The binder covers a stretch of β-strands, with flanking loops and the edge of a helix, on a DUF1508 domain-containing protein from Nissabacter sp. SGAir0207. This surface mixes aromatic and aliphatic side chains with charged ones.

Target sequence: MNNFQIPYYYIYLGEDGGWHWRLMATNGDLIAISPEGYQTLPICEAKIRIMSKDASLAVSIGDKSYISKTAKSDNQE

Starting binder, 78 residues: SEEEELAAKAYRDTLIFHRAYLDYADENGPSKKIMREVNEFQRSVERGKLSAKEALEFIKKFLERIPGVKKEFEKLAA

All structures and binding outcomes here come from computational prediction, not from measurement.

Target residues are always marked as such; all others are the binder's. Initially, helix 1 lies against target F4, Y10, I11, W19, L41 and E45, while helix 2 meets target F4, Y8, Y10, L13, E15 and R22. Each step mutates the current lead, at first the starting design, and mutations carry forward only where stated.

Problem 1. Would you expect L22Y with R36A to destabilise the complex?

Solution. Yes, it is predicted to be less stable. In helix 1, L22 nestled against target I11, W19 and L41; in helix 2, R36 formed a salt bridge with target E15. The variant cannot be placed reliably. Crowding by tyrosine, loss of the charge pair, or both could be responsible.

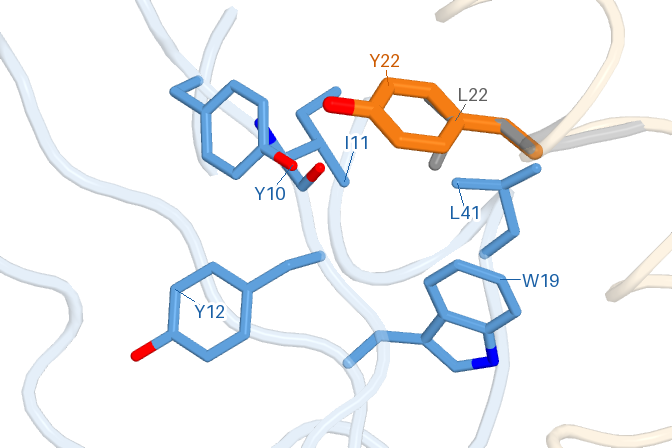
L22Y overlaid on the earlier pose, with the old side chain gray, the new one orange, and target Y10, I11, Y12, W19 and L41 blue. Throughout, dashed lines are the polar contacts of just the one model drawn; the description keeps to bonds found in a majority of the models.

Problem 2. Does Y11L with D26S undermine what the current lead does well?

Solution. No, predicted binding improves, and both mutations carry forward. In helix 1, leucine keeps tyrosine's contact with target F4, while serine touches target L41 but gives up aspartate's contact with target W19. Removing a charge from this hydrophobic patch may help, though neither mutation is tested alone.

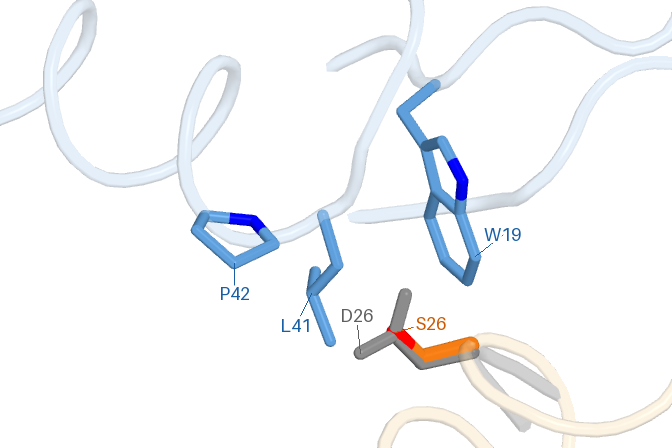
D26S beside target W19, L41 and P42.

Problem 3. If Q42N were adopted, would it be worth keeping?

Solution. Not especially; predicted binding barely changes. The shorter amide in helix 2 still rests on target Y10 and adds a hydrogen bond to it. Losses elsewhere, H18 packing with target I11 and L22 with target L41, may offset that gain.

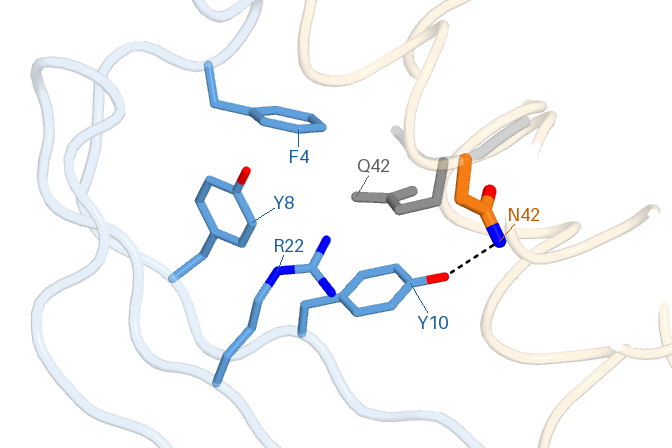
Q42N among target F4, Y8, Y10 and R22.

Problem 4. Would a variant with M35I and A55I outcompete the current lead?

Solution. Yes, it is predicted to, and both mutations are kept. In helix 2, I35 reaches target E15 as well as target L13, which methionine already touched, and N39 gains a hydrogen bond to the target L13 backbone. Position 55, in helix 3, loses a faint contact with target M1. The contacts point towards I35, but the mutations' effects cannot be separated.

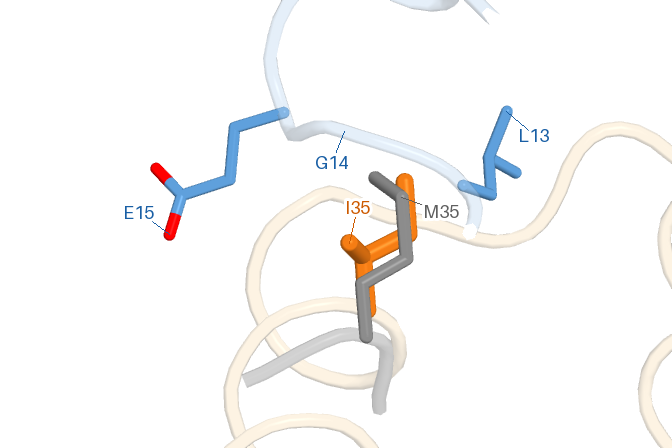
M35I beside target L13, G14 and E15.

Problem 5. What does R19N do to affinity for the target?

Solution. It lowers predicted affinity. R19, in helix 1, formed a salt bridge with target E45. Short, neutral asparagine makes no lasting contact, suggesting that the charge pair matters.

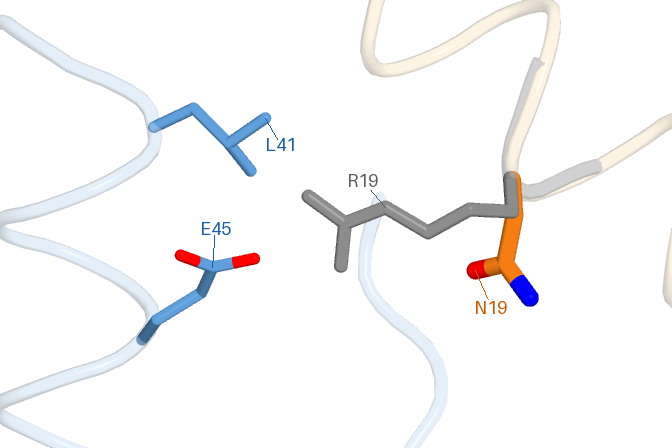
R19N near target L41 and E45.

Problem 6. Would you expect K33E to destabilise the complex?

Solution. No, the modelled complex is stabilised, and K33E joins the lead. Neither side chain at this helix 2 position steadily touches the target. E46 gains packing against target Y10, but the contacts do not clearly explain the improvement.

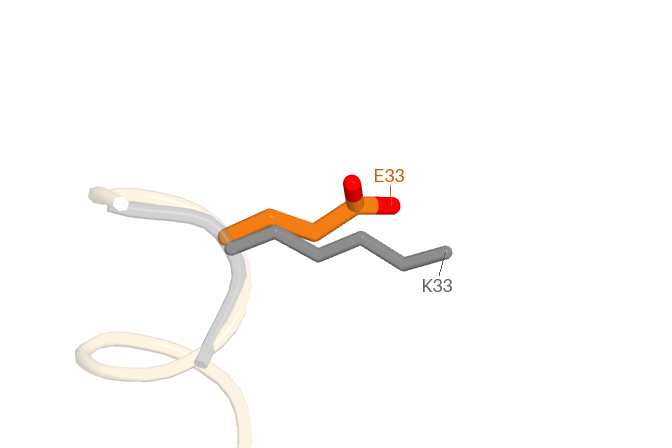
K33E, with no target residue close enough to draw.

Problem 7. Does K32L with I35L undermine the current lead?

Solution. Yes, predicted binding weakens. In helix 2, L32 leans on target E15, which lysine only grazed, and L35 adds target G14 to isoleucine's contacts. However, N39 loses its hydrogen bond to target L13, and E46 its packing on target Y10. The new contacts may come at the expense of fit further along the helix.

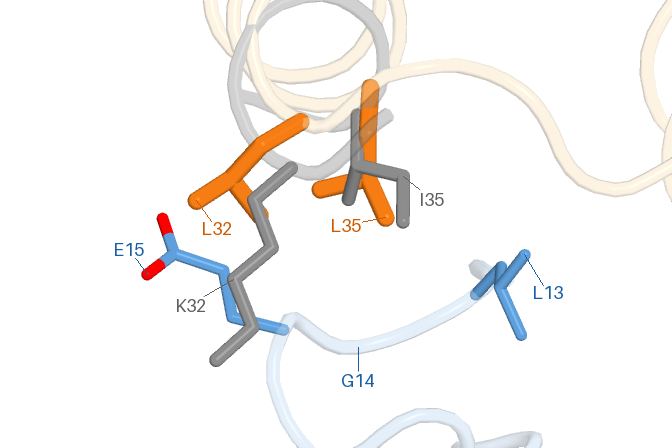
I35L and K32L beside target L13, G14 and E15.

Problem 8. If E46H were adopted, would it be worth keeping?

Solution. No, computed binding declines. Histidine at this helix 2 position preserves the hydrogen bonds to target N3 and Y8 and adds packing on target F4, but loses the salt bridge to target R22. The negative charge seems worth more than the extra packing.

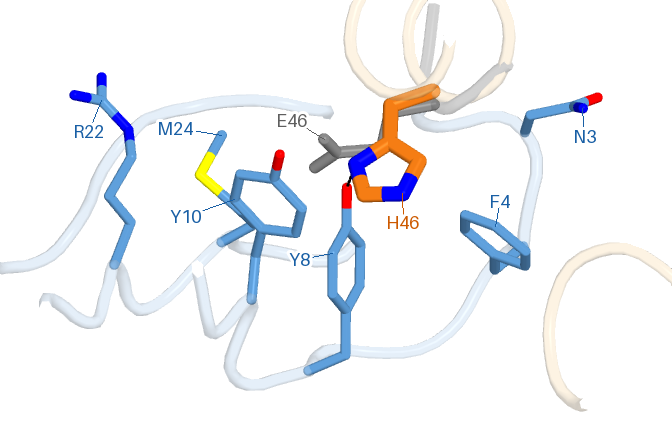
E46H among target N3, F4, Y8, Y10 and R22.

Problem 9. Would a variant with L11F and R43K outcompete the current lead?

Solution. No, it is expected to lose. Phenylalanine meets target F4 as leucine did. In helix 2, R43 lay against target R22 despite their like charges, whereas lysine hardly reaches it. Arginines can stack their flat ends, so that contact may be useful, but either mutation could be responsible.

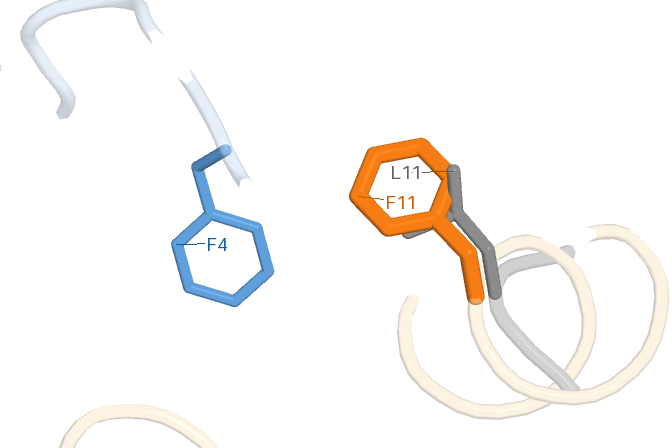
L11F beside target F4.

Problem 10. What does E46D do to affinity?

Solution. It leaves predicted affinity about unchanged, so E46 stays. Aspartate retains the salt bridge to target R22 and the hydrogen bond to target Y8, while trading packing on target Y10 for target M24. Other contacts shift too, but the result supports the importance of an acid here.

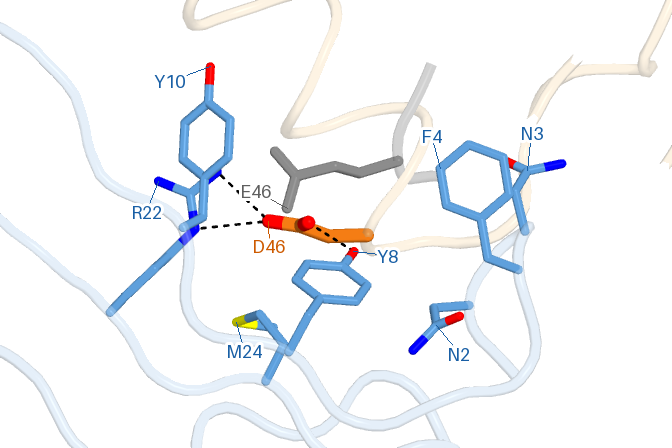
E46D among target Y8, Y10, R22 and M24.

Problem 11. Would you expect L22F to destabilise the complex?

Solution. Yes, predicted stability falls sharply. Leucine fitted against target I11, W19 and L41, whereas this variant has no dependable placement. That echoes step 1 and suggests the site cannot accommodate an aromatic ring.

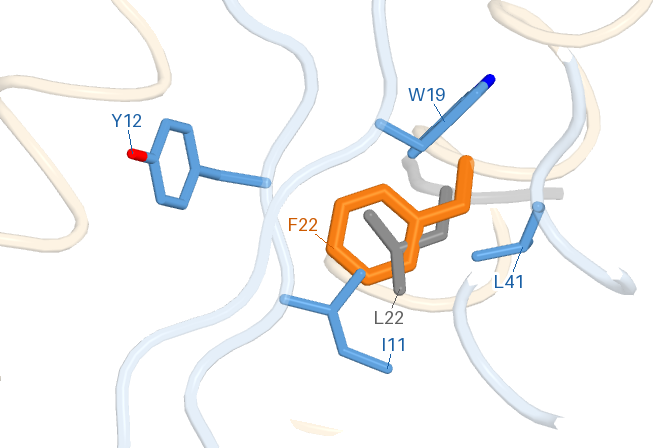
L22F near target I11, Y12, W19 and L41.

Problem 12. Does L22M undermine what the current lead does well?

Solution. Yes, severely, according to the prediction. Methionine touches the same three target residues, and only E46's packing on target Y10 disappears, so the contacts hardly explain so large a drop. Leucine's branched shape may fit better than a flexible, unbranched chain.

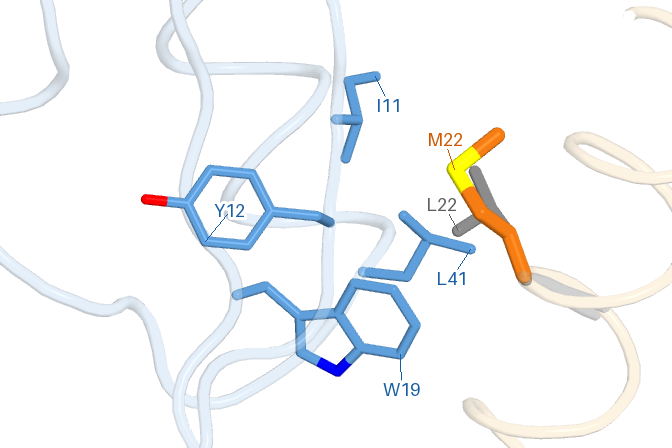
L22M against target I11, W19 and L41.

Problem 13. Would E46Y be worth adopting for binding?

Solution. No, modelled binding declines. Tyrosine lies against target F4 and Y10 but forfeits the salt bridge to target R22 and the hydrogen bonds to target N3 and Y8. Again, a ring appears a poor substitute for the acid.

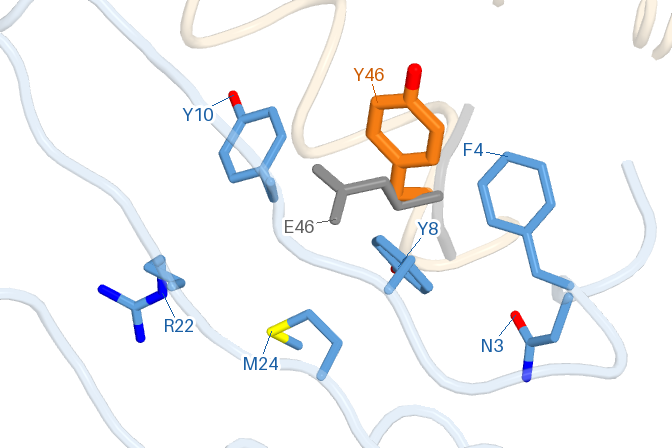
E46Y among target F4, Y8, Y10 and R22.

Problem 14. Would the R36E variant outcompete the current lead?

Solution. No, it is predicted to lose by a wide margin. Glutamate still touches target E15, but a salt bridge becomes two neighbouring negative charges, which probably repel.

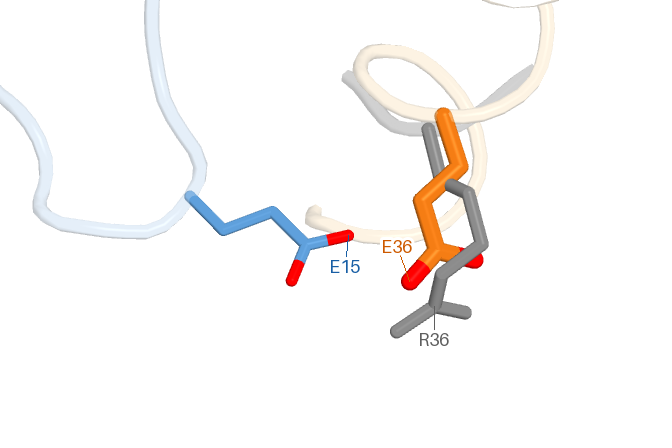
R36E beside target E15.

Problem 15. What does E46S with G48L do to affinity?

Solution. It greatly lowers predicted affinity. Serine abandons glutamate's network with target N3, Y8, Y10 and R22, and V45 loses its backbone hydrogen bond to target N3. In the adjoining loop, G48 skimmed target N3, while leucine settles on target M1. That new packing apparently cannot compensate, though each mutation's share is unknown.

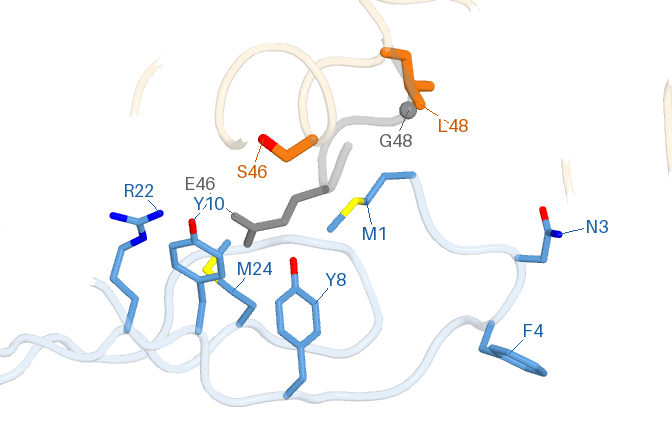
E46S and G48L near target M1, N3, Y8, Y10 and R22.

Problem 16. Would you expect D23R to destabilise the complex?

Solution. Yes, the computed complex is less stable. D23, in helix 1, only brushed target L41, and arginine finds no steady partner. The contacts leave this result unexplained.

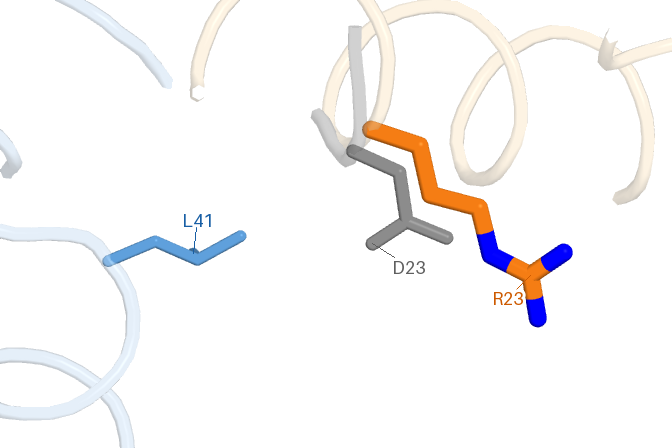
D23R near target L41.

Problem 17. Does R19I with I35Q undermine the current lead?

Solution. Yes, predicted binding is far weaker, and no reliable arrangement emerges. Isoleucine cannot reproduce R19's salt bridge to target E45, and polar glutamine replaces a hydrophobic side chain that lay on target L13 and E15. Step 5 makes the first loss a likely contributor, but the second may matter too.

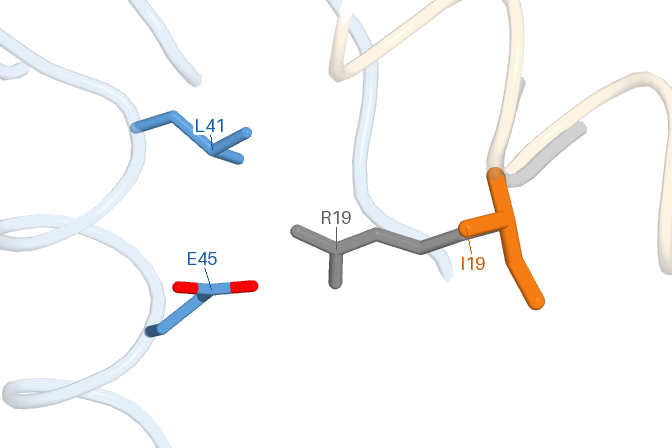
R19I overlaid on the earlier pose, near target L41 and E45.

Problem 18. If N39D were adopted, would it be worth keeping?

Solution. No, predicted binding declines. In helix 2, N39 hydrogen-bonded to the target L13 backbone, whereas aspartate merely grazes target Y10 and R22. The likely reason is that an amide can donate a hydrogen bond and a carboxylate cannot.

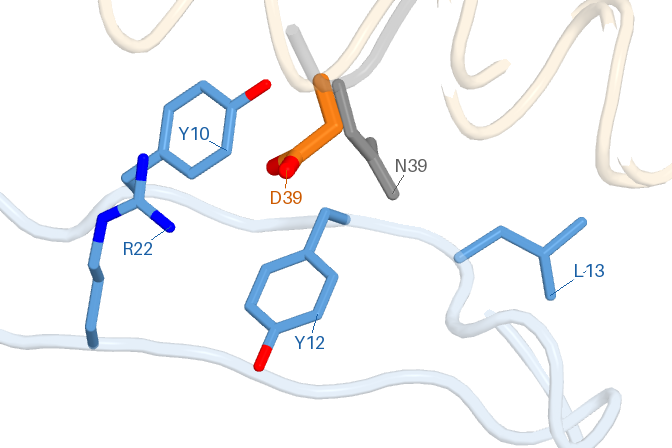
N39D among target Y10, Y12, L13 and R22.

Problem 19. Would the Q42G variant outcompete the current lead?

Solution. Yes, it is predicted to, and Q42G is kept. Glycine gives up glutamine's hydrogen bond and most of its contact with target Y10, while N39 gains packing on target Y12. As asparagine brought no benefit either, an amide here seems dispensable, and removing it may let helix 2 settle more favourably.

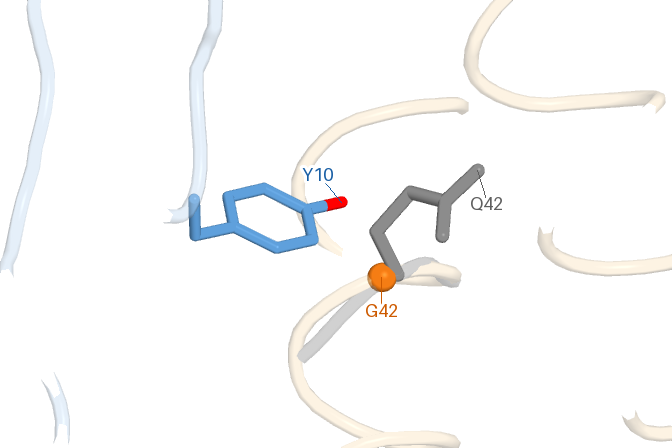
Q42G beside target Y10.

The best design overall carries Y11L, D26S, K33E, M35I, Q42G and A55I. It is predicted to bind far better than the starting design, with a confidently modelled interface.

Final sequence: SEEEELAAKALRDTLIFHRAYLDYASENGPSKEIIREVNEFGRSVERGKLSAKEILEFIKKFLERIPGVKKEFEKLAA

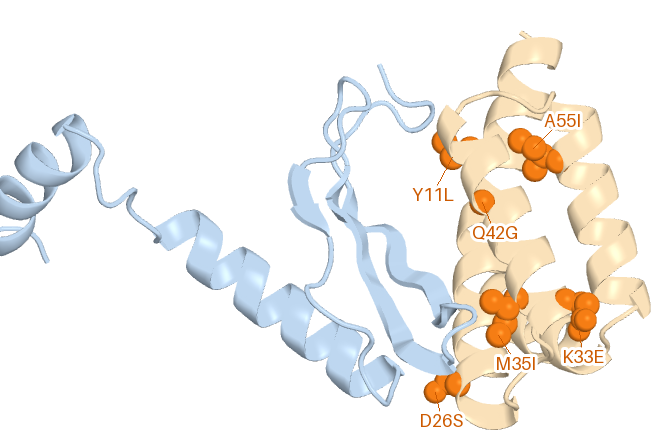
The final complex, with the target pale blue, the binder pale orange and the mutated side chains as orange spheres.

On helix 1, the predictions favour leucine at 22 against target I11, W19 and L41, and arginine at 19 opposite target E45. Around them, L11 covers target F4, H18 hydrogen-bonds to the target I11 backbone, and small, neutral S26 borders the hydrophobic patch.

On helix 2, they favour isoleucine at 35 over target L13, arginine at 36 for target E15, asparagine at 39 for the target L13 backbone, glycine at 42, and an acid at 46 for target R22 and Y8. R43 may also be worth preserving.

They argue against aromatics or methionine at 22, acids at 36 or 39, arginine at 23, and removing the charge at 19 or 46. Extra packing is a poor trade in these models when it costs a salt bridge or a hydrogen bond to the target's backbone.